Mutating a minibinder against a Nitrospirota response regulator

The target is a response regulator from Nitrospirota, possibly a single domain of that protein.

Target sequence: MKKILIADDEVPIRLLIHSTLESEEYHIIESENGPDTVAKCLEERPDLLILDLMMPGISGEEVCKKVRSDLRTKAIPIIILTGRGKLSENEAKSFDANVYLTKPFSPLELLDCVSKILTRKK

Starting binder sequence: MSKNEKLAKKFIKILKLYRAITMGGIKRLKGGEKFTEEDEKFFEELAETMGFTPEELKKLLEKVDDEELKEEVKEEYEETKETFDELSELLKKQ

This is the structural model for those sequences.
């Protein structure tokens, strides 16, 4: 069973992502702020992090940086969810994320993206 | 149950969630609440993340054999779309 950490501070959006990914194949863990996200990456060692960059009071950029800098978490695949125009191409490259999904995105796009990442050998 | 039928049921669940969230917004506006700029942006983004276009709906339904399930998907899609339309109209009058 694959473990997925969803990091988003907005309850309705987090529920939407959770409902989209709900299946018997996934164990879903939630976080609503950056420090908790980093802590859960270390504690739970998820197979995938889905990260919204626009969490208040903490930079998702900093979360990515911390995850990538620690040998225990640096290999965790990351899907970044962001609004169009909130992230330049240069900023996107600096996050070393596996996939970037620009809002708006369909739930079906998210499902496909997650499945593709989690069925890869690497 | 086939892979397509499982996907259709997930689609229904997602549509019901969208509708519940937008109905909550409608109730707040009808109760006299004035939405902030942040509230308006949230519902705009929610509407934009609803990626269930008529074309995607059609493609999904072509692959589902269960006629009762097809009708449930169609009904849920239309009801959800109606709540987004209603919310949009209330926001114009705010």
């Amino acid at each position: 069973m694959k473990k997925i950490l969803i990091a988003d501070d907005e309850v309705p959006i987090r529920l939407l992502i959770h409902s989209t990914l709900e299946s018997e194949e996934y164990h879903i863990i939630e976080s609503e702020n950056g420090p908790d996200t980093v802590a859960k990456c270390l504690e739970e060692r998820p197979d995938l992090l889905i990260l919204d960059l626009m969490m208040p009071g903490i930079s998702g950029e900093e979360v990515c940086k911390k995850v990538r800098s620690d040998l225990r978490t640096k290999a965790i695949p990351i899907i970044i969810l962001t609004g169009r125009g909130k992230l330049s191409e240069n900023e996107a490259k600096s996050f070393d994320a596996n996939v970037y999904l620009t809002k708006p995105f369909s739930p079906l796009e998210l499902l496909d993206c997650v499945s593709k990442i989690l069925t890869r050998k690497k | 149950m086939s892979k397509n039928e499982k996907l259709a049921k997930k689609f229904i669940k997602i549509l019901k969630l969208y509708r519940a969230i937008t109905m909550g917004g409608i109730k707040r506006l009808k109760g006299g609440e004035k939405f902030t700029e942040e509230d308006e942006k949230f519902f705009e983004e929610l509407a934009e993340t609803m990626g269930f276009t008529p074309e995607e709906l059609k493609k999904l339904l072509e692959k589902v054999d269960d006629e009762e399930l097809k009708e449930e998907v169609k009904e849920e899609y239309e009801e959800t779309k109606e709540t987004f339309d209603e919310l949009s109209e209330l926001l114009k009058k705010q």

All structures and binding changes described here are computational predictions, and none has been confirmed by measurement.

Trial 1 makes K10R in the binder's first helix, and the binder shows a predicted loss in affinity relative to the incumbent, which is the starting design. K10 hydrogen-bonds to the backbone of target T20 and E22 and lies against target T20 and L111. With arginine, the binder cannot be placed reliably on the target. The charge is unchanged, so the likely problem is shape: a broad guanidinium group may not fit where lysine's compact tip does.

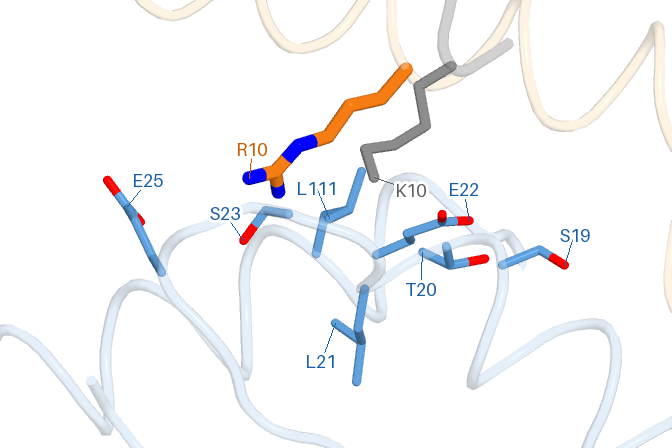
K10R near target T20, E22 and L111, with the old side chain gray, the new one orange and target residues blue. Here and below, any dashes link polar atoms that lie close in one sampled model; the text counts only contacts that most of the models share.

Trial 2 makes L46R in the second helix, and modelled binding moves downward. L46 only grazes target I13 and L16, and the arginine variant has no dependable binding geometry. A charge is probably unwelcome beside these nonpolar residues, even where the original contact is light.

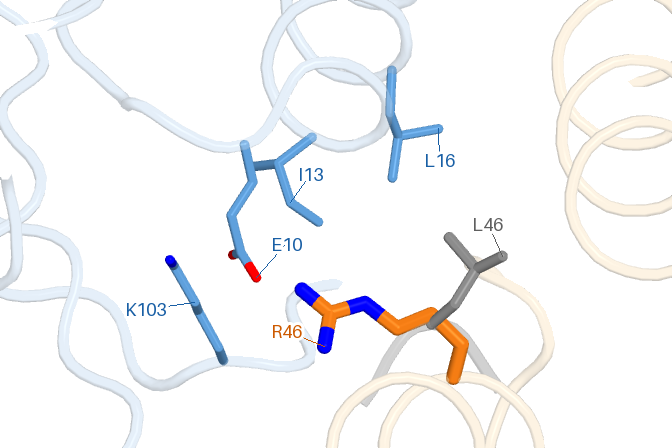
L46R with target E10, I13, L16 and K103.

When it comes to trial 3, T49Y in the second helix, predicted binding gets much better. T49 scarcely reaches target L16, P104 and F105, whereas tyrosine rests against all of them and against target I13. The ring appears to fill a hydrophobic space between a target helix and the neighboring loop, which outweighs the loss of binder I21's contact with target P12. T49Y is carried forward.

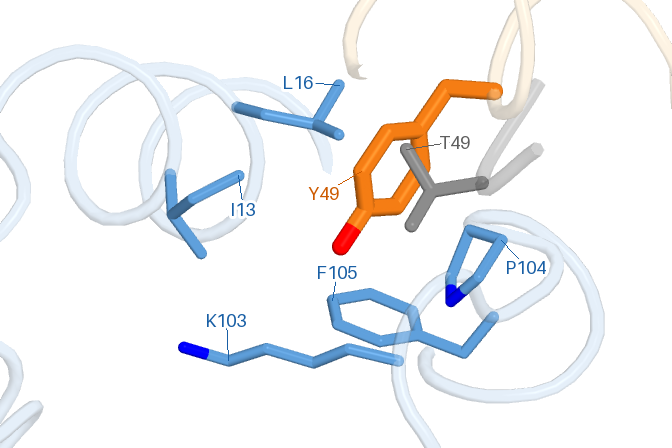
T49Y among target I13, L16, P104 and F105.

With D85K in trial 4, the modelled association seems to deteriorate sharply. Neither side chain at this third-helix position makes a lasting contact with the target, and the only change elsewhere is that binder I14 gains a contact with target L16. The contacts do not explain the result.

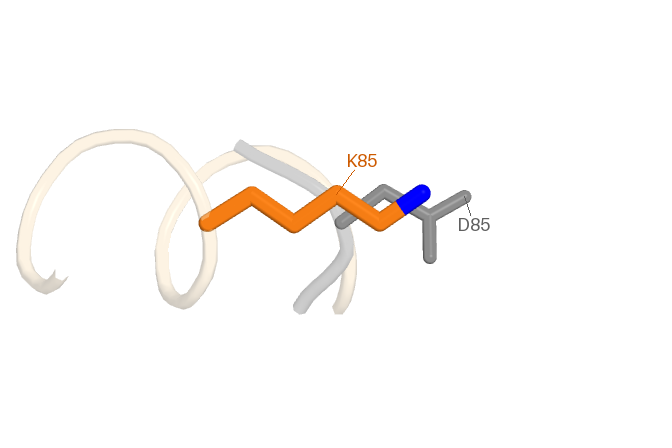
D85K, with no target residue close enough to be drawn.

After F52N in trial 5, the binder shows a large predicted loss in affinity. F52, in the second helix, covers target loop residues P104, F105 and S106, while asparagine touches only P104. The rest of the interface shifts too. Binder L7, F11 and I14 pick up nonpolar contacts, but binder K10 loses its hydrogen bond to the backbone of target S19, binder K13 its salt bridge to target E22, and binder L17 its contact with target L16. In this setting, the ring seems to help seat the whole binder.

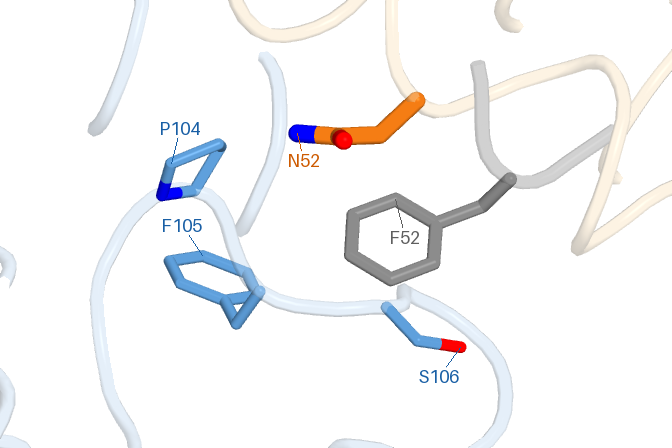
F52N beside target P104, F105 and S106.

Trial 6 tries F52Y, and modelled binding moves steeply downward. Tyrosine adds only a hydroxyl to the ring that lies along target P104, F105 and S106, yet the complex no longer has a trustworthy arrangement. The hydroxyl may lack room or a partner here; aromatic character alone is evidently not enough.

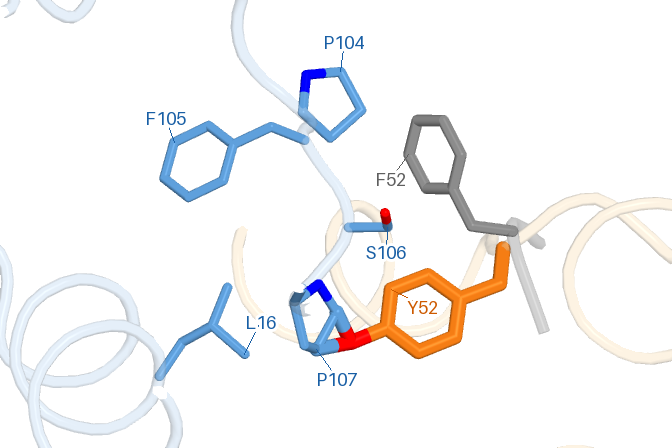
F52Y with target L16, P104, F105, S106 and P107.

As for trial 7, N4D near the start of the first helix, predicted binding stays about where it was. Neither asparagine nor aspartate engages the target, so the added charge has no direct partner there. The incumbent keeps N4.

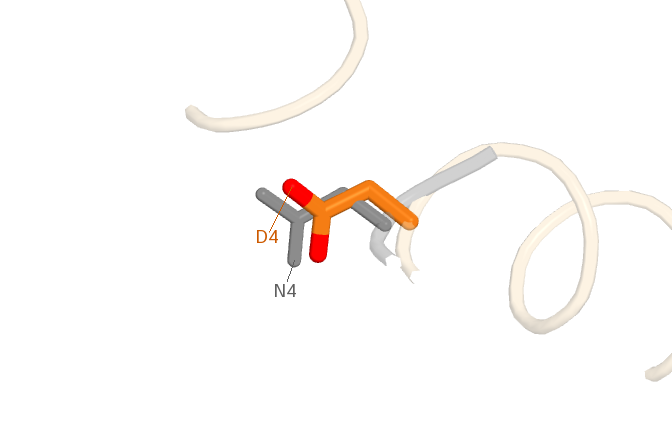
N4D, with no target residue near enough to appear.

With E45F in trial 8, the predicted association seems to deteriorate greatly. E45, in the second helix, sits near the like charge of target E10. Phenylalanine removes that repulsion but only brushes target E10 and R84, and binder K10 loses its bond to the backbone of target S19. A bulky ring among charged residues may be a poor exchange for the glutamate.

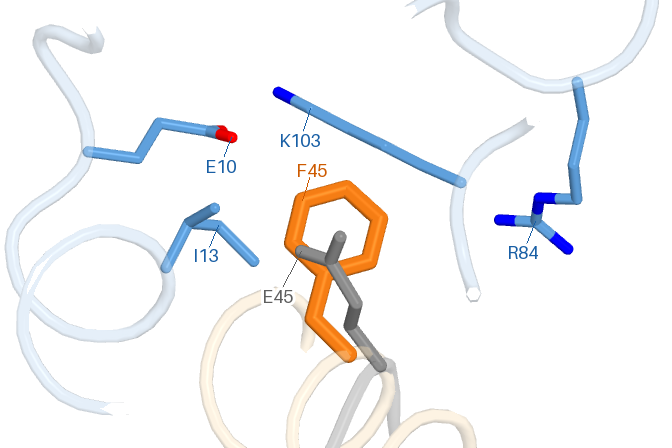
E45F near target E10, I13, R84 and K103.

After K10M in trial 9, the binder shows a large computed loss in affinity. In the incumbent, K10 hydrogen-bonds to the backbone of target S19, T20 and E22. Methionine lies against target T20, P107 and L111 but cannot donate those bonds. Binder L7 gains a contact with target L108, while binder F52 loses target F105. Taken with K10R, this suggests that the site needs both lysine's slim shape and its charged tip, which suits the backbone carbonyls exposed at the end of a target helix.

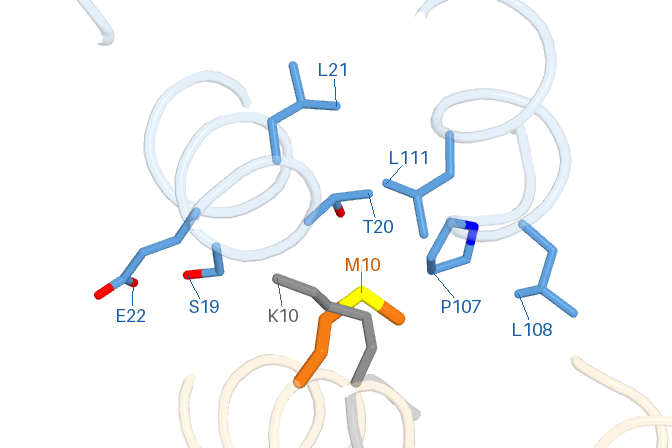
K10M with target S19, T20, E22, P107 and L111.

Trial 10 combines E45K, A47G and F52H, all in the second helix, and modelled binding moves downward. K45 turns the repulsion with target E10 into a salt bridge and touches target P12 and I13. H52 hydrogen-bonds to the backbone of target P104 and rests on that residue, but gives up target F105 and S106. Position 47 contacts the target in neither form, though glycine generally destabilizes a helix. Elsewhere, binder F42 gains target V11 and binder L17 loses target L16. No single mutation can be blamed, and the new polar bonds do not rescue the set.

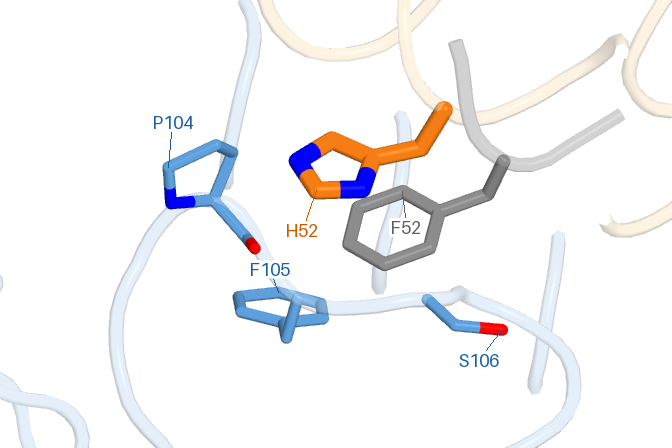
F52H beside target P104, F105 and S106.

When it comes to E56Y in trial 11, predicted binding gets much worse. E56, in the second helix, hydrogen-bonds to target S106 and leans on target L108. With tyrosine, the binder's placement becomes uncertain. Glutamate's carboxylate is a good acceptor for a serine hydroxyl, and a large rigid ring probably cannot reproduce that geometry.

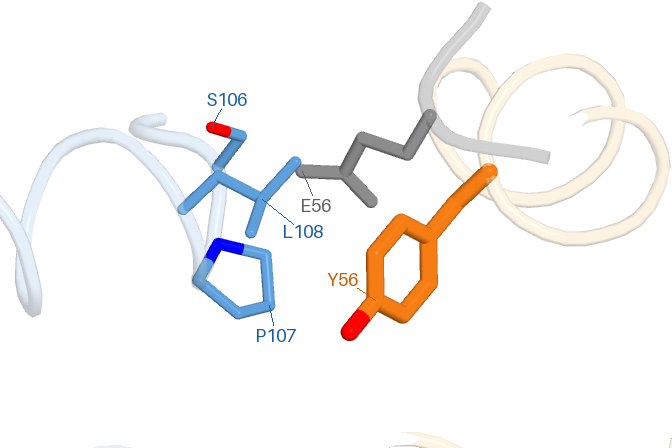
E56Y near target S106, P107 and L108.

With I14V in trial 12, the modelled association seems to deteriorate severely. I14, in the first helix, fits against target T20 and P107, and the valine variant yields no convincing complex. Valine is just one carbon smaller, so the fit probably depends on isoleucine's full reach.

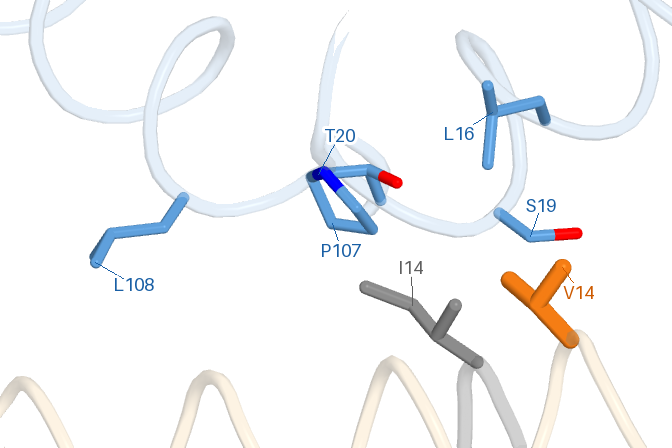
I14V with target L16, T20 and P107.

After L7K in trial 13, the binder shows a predicted gain in affinity over the incumbent. L7, in the first helix, makes only a glancing contact with target L111. Lysine lays its chain against target L108 and forms a salt bridge with target D112, and binder L60 also comes into contact with target L108. A nonpolar stem with a positive tip appears well matched to a place where hydrophobic surface meets an acidic residue. L7K joins T49Y in the incumbent.

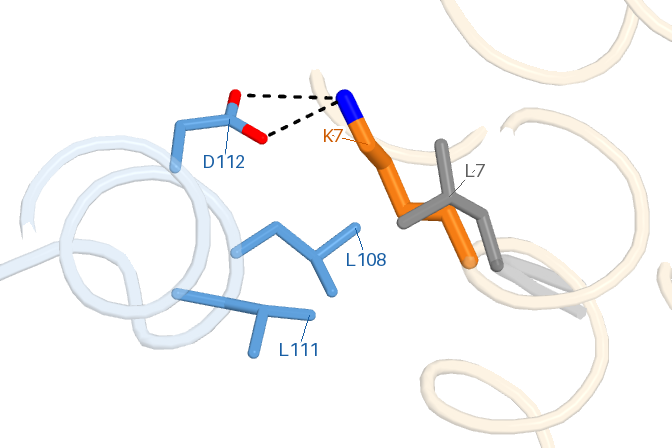
L7K with target L108, L111 and D112.

Trial 14 combines L17E in the first helix with F42Y and E48Q in the second, and computed binding moves far downward. L17 lies against target L15 and L16; glutamate trades those contacts for a hydrogen bond to target S19 and approaches the like charge of target E22. Y42 keeps phenylalanine's contact with target P12, while Q48 loses glutamate's contact with target P104. Binder K10 also loses its bond to the backbone of target S19. L17E is a plausible culprit, but the trial does not isolate it.

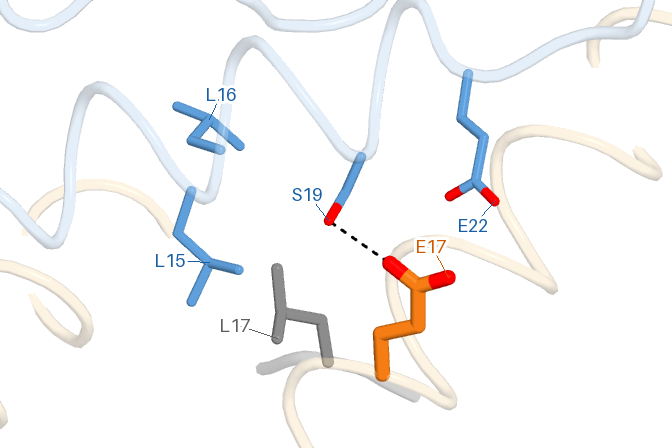
L17E near target L15, L16, S19 and E22.

When it comes to trial 15, which combines E45T, L46F and F52N, predicted binding gets better. T45 removes the repulsion with target E10 and settles against target P12 and I13. F46 reaches target P12 and L15, where the incumbent's leucine has no lasting contact. N52 gives up the ring's coverage of the target loop but hydrogen-bonds to the backbone of target P104. Binder F42 gains target V11 and L15, and binder K10 gains target L108. In exchange, binder K7 and E56 lose target L108, and binder L17 loses target L15.

F52N alone is strongly unfavorable in trial 5, so its effect seems to depend on its surroundings. The added nonpolar contact around target P12 may seat the helix so that asparagine can bond to the loop, but none of the mutations can be credited individually. All three are carried forward.

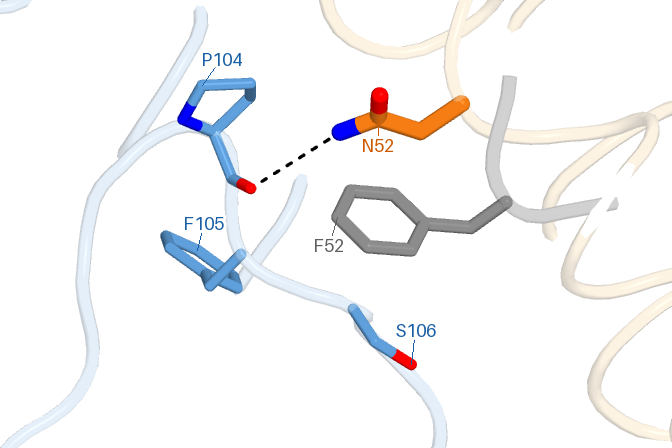
F52N alongside target P104, F105 and S106.

With Y49L in trial 16, the predicted association seems to deteriorate sharply. Leucine keeps tyrosine's contacts with target I13 and L16 but misses target P104 and F105. Binder N52 and L60 gain contacts, while binder K10 and F11 lose target L108 and K10 loses its bond to target S19. Like the original threonine, leucine appears too short to span the gap between the target's helix and loop.

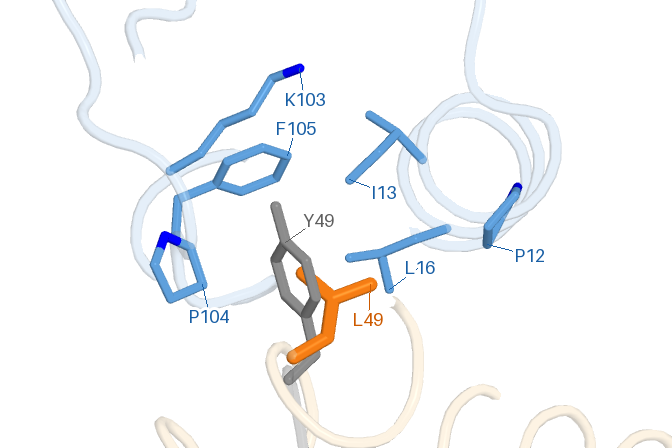
Y49L among target I13, L16, P104 and F105.

After K3Y in trial 17, the binder shows approximate parity in predicted affinity with the incumbent. K3, at the start of the first helix, stays clear of the target, whereas tyrosine hydrogen-bonds to target D112. Binder K7 and E56 regain target L108, E56 also bonding to its backbone, while binder K10 loses it. An exposed hydrogen bond may offer little over contact with water. K3 stays.

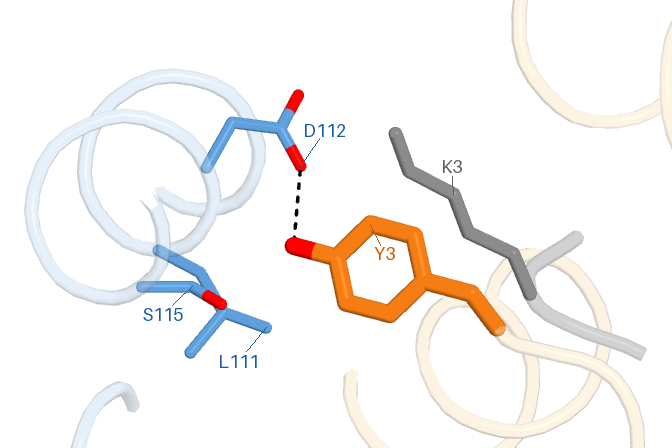
K3Y near target L111, D112 and S115.

Trial 18 makes E89K in the third helix, and modelled binding moves neither up nor down to any clear degree. Neither residue engages the target, and the incumbent keeps E89. The contacts do not reveal why this charge reversal is tolerated when the nearby D85K is not.

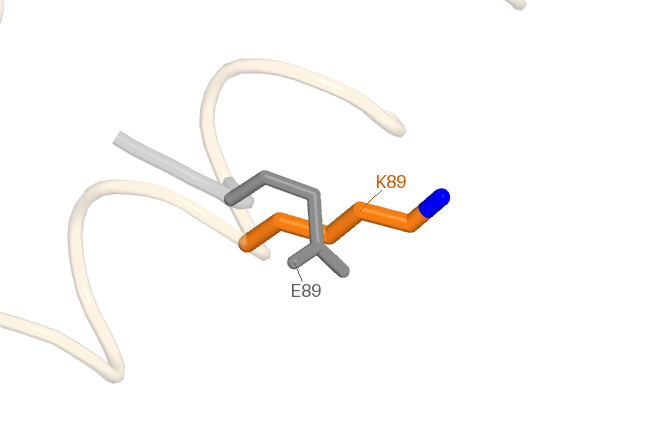
E89K, with no target residue within drawing distance.

The best design overall comes from trial 15 and carries L7K, E45T, L46F, T49Y and F52N. It is predicted to bind far better than the starting design, and its interface is modelled with confidence.

Final binder sequence: MSKNEKKAKKFIKILKLYRAITMGGIKRLKGGEKFTEEDEKFFETFAEYMGNTPEELKKLLEKVDDEELKEEVKEEYEETKETFDELSELLKKQ

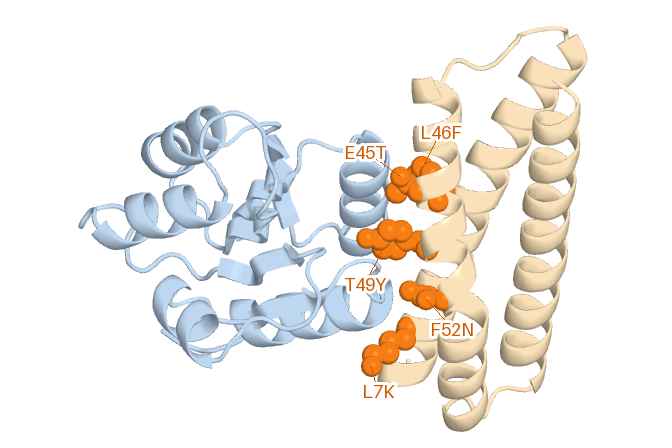
The whole final complex, with the target pale blue, the binder pale orange and the side chains that differ from the start as orange spheres.

For this target, the predictions favor a hydrophobic center with well-placed polar contacts around it. The center needs a long aromatic side chain at binder position 49, with tyrosine bridging target I13 and L16 to target P104 and F105. Isoleucine is preferred at binder position 14, against target T20 and P107. Binder L17 and Y18 cover target L16, binder F11 meets target L108, and binder F42, T45 and F46 cover the target patch from V11 to L15.

Around that center, the predictions favor lysine at binder position 10 for the backbone of target S19, T20 and E22, lysine at 7 for target D112, and glutamate at 56 for target S106. Binder K13 adds a salt bridge to target E22. Binder position 52 depends on context: phenylalanine is preferred beside E45 and L46, while asparagine does well in the design with T45 and F46.

The predictions argue against shortening binder residues 14 or 49, replacing K10 even with arginine, or introducing arginine at 46, phenylalanine at 45, or tyrosine at 52 or 56. They also disfavor D85K despite its distance from the target, and they show that a new hydrogen bond or salt bridge does not by itself ensure a better design.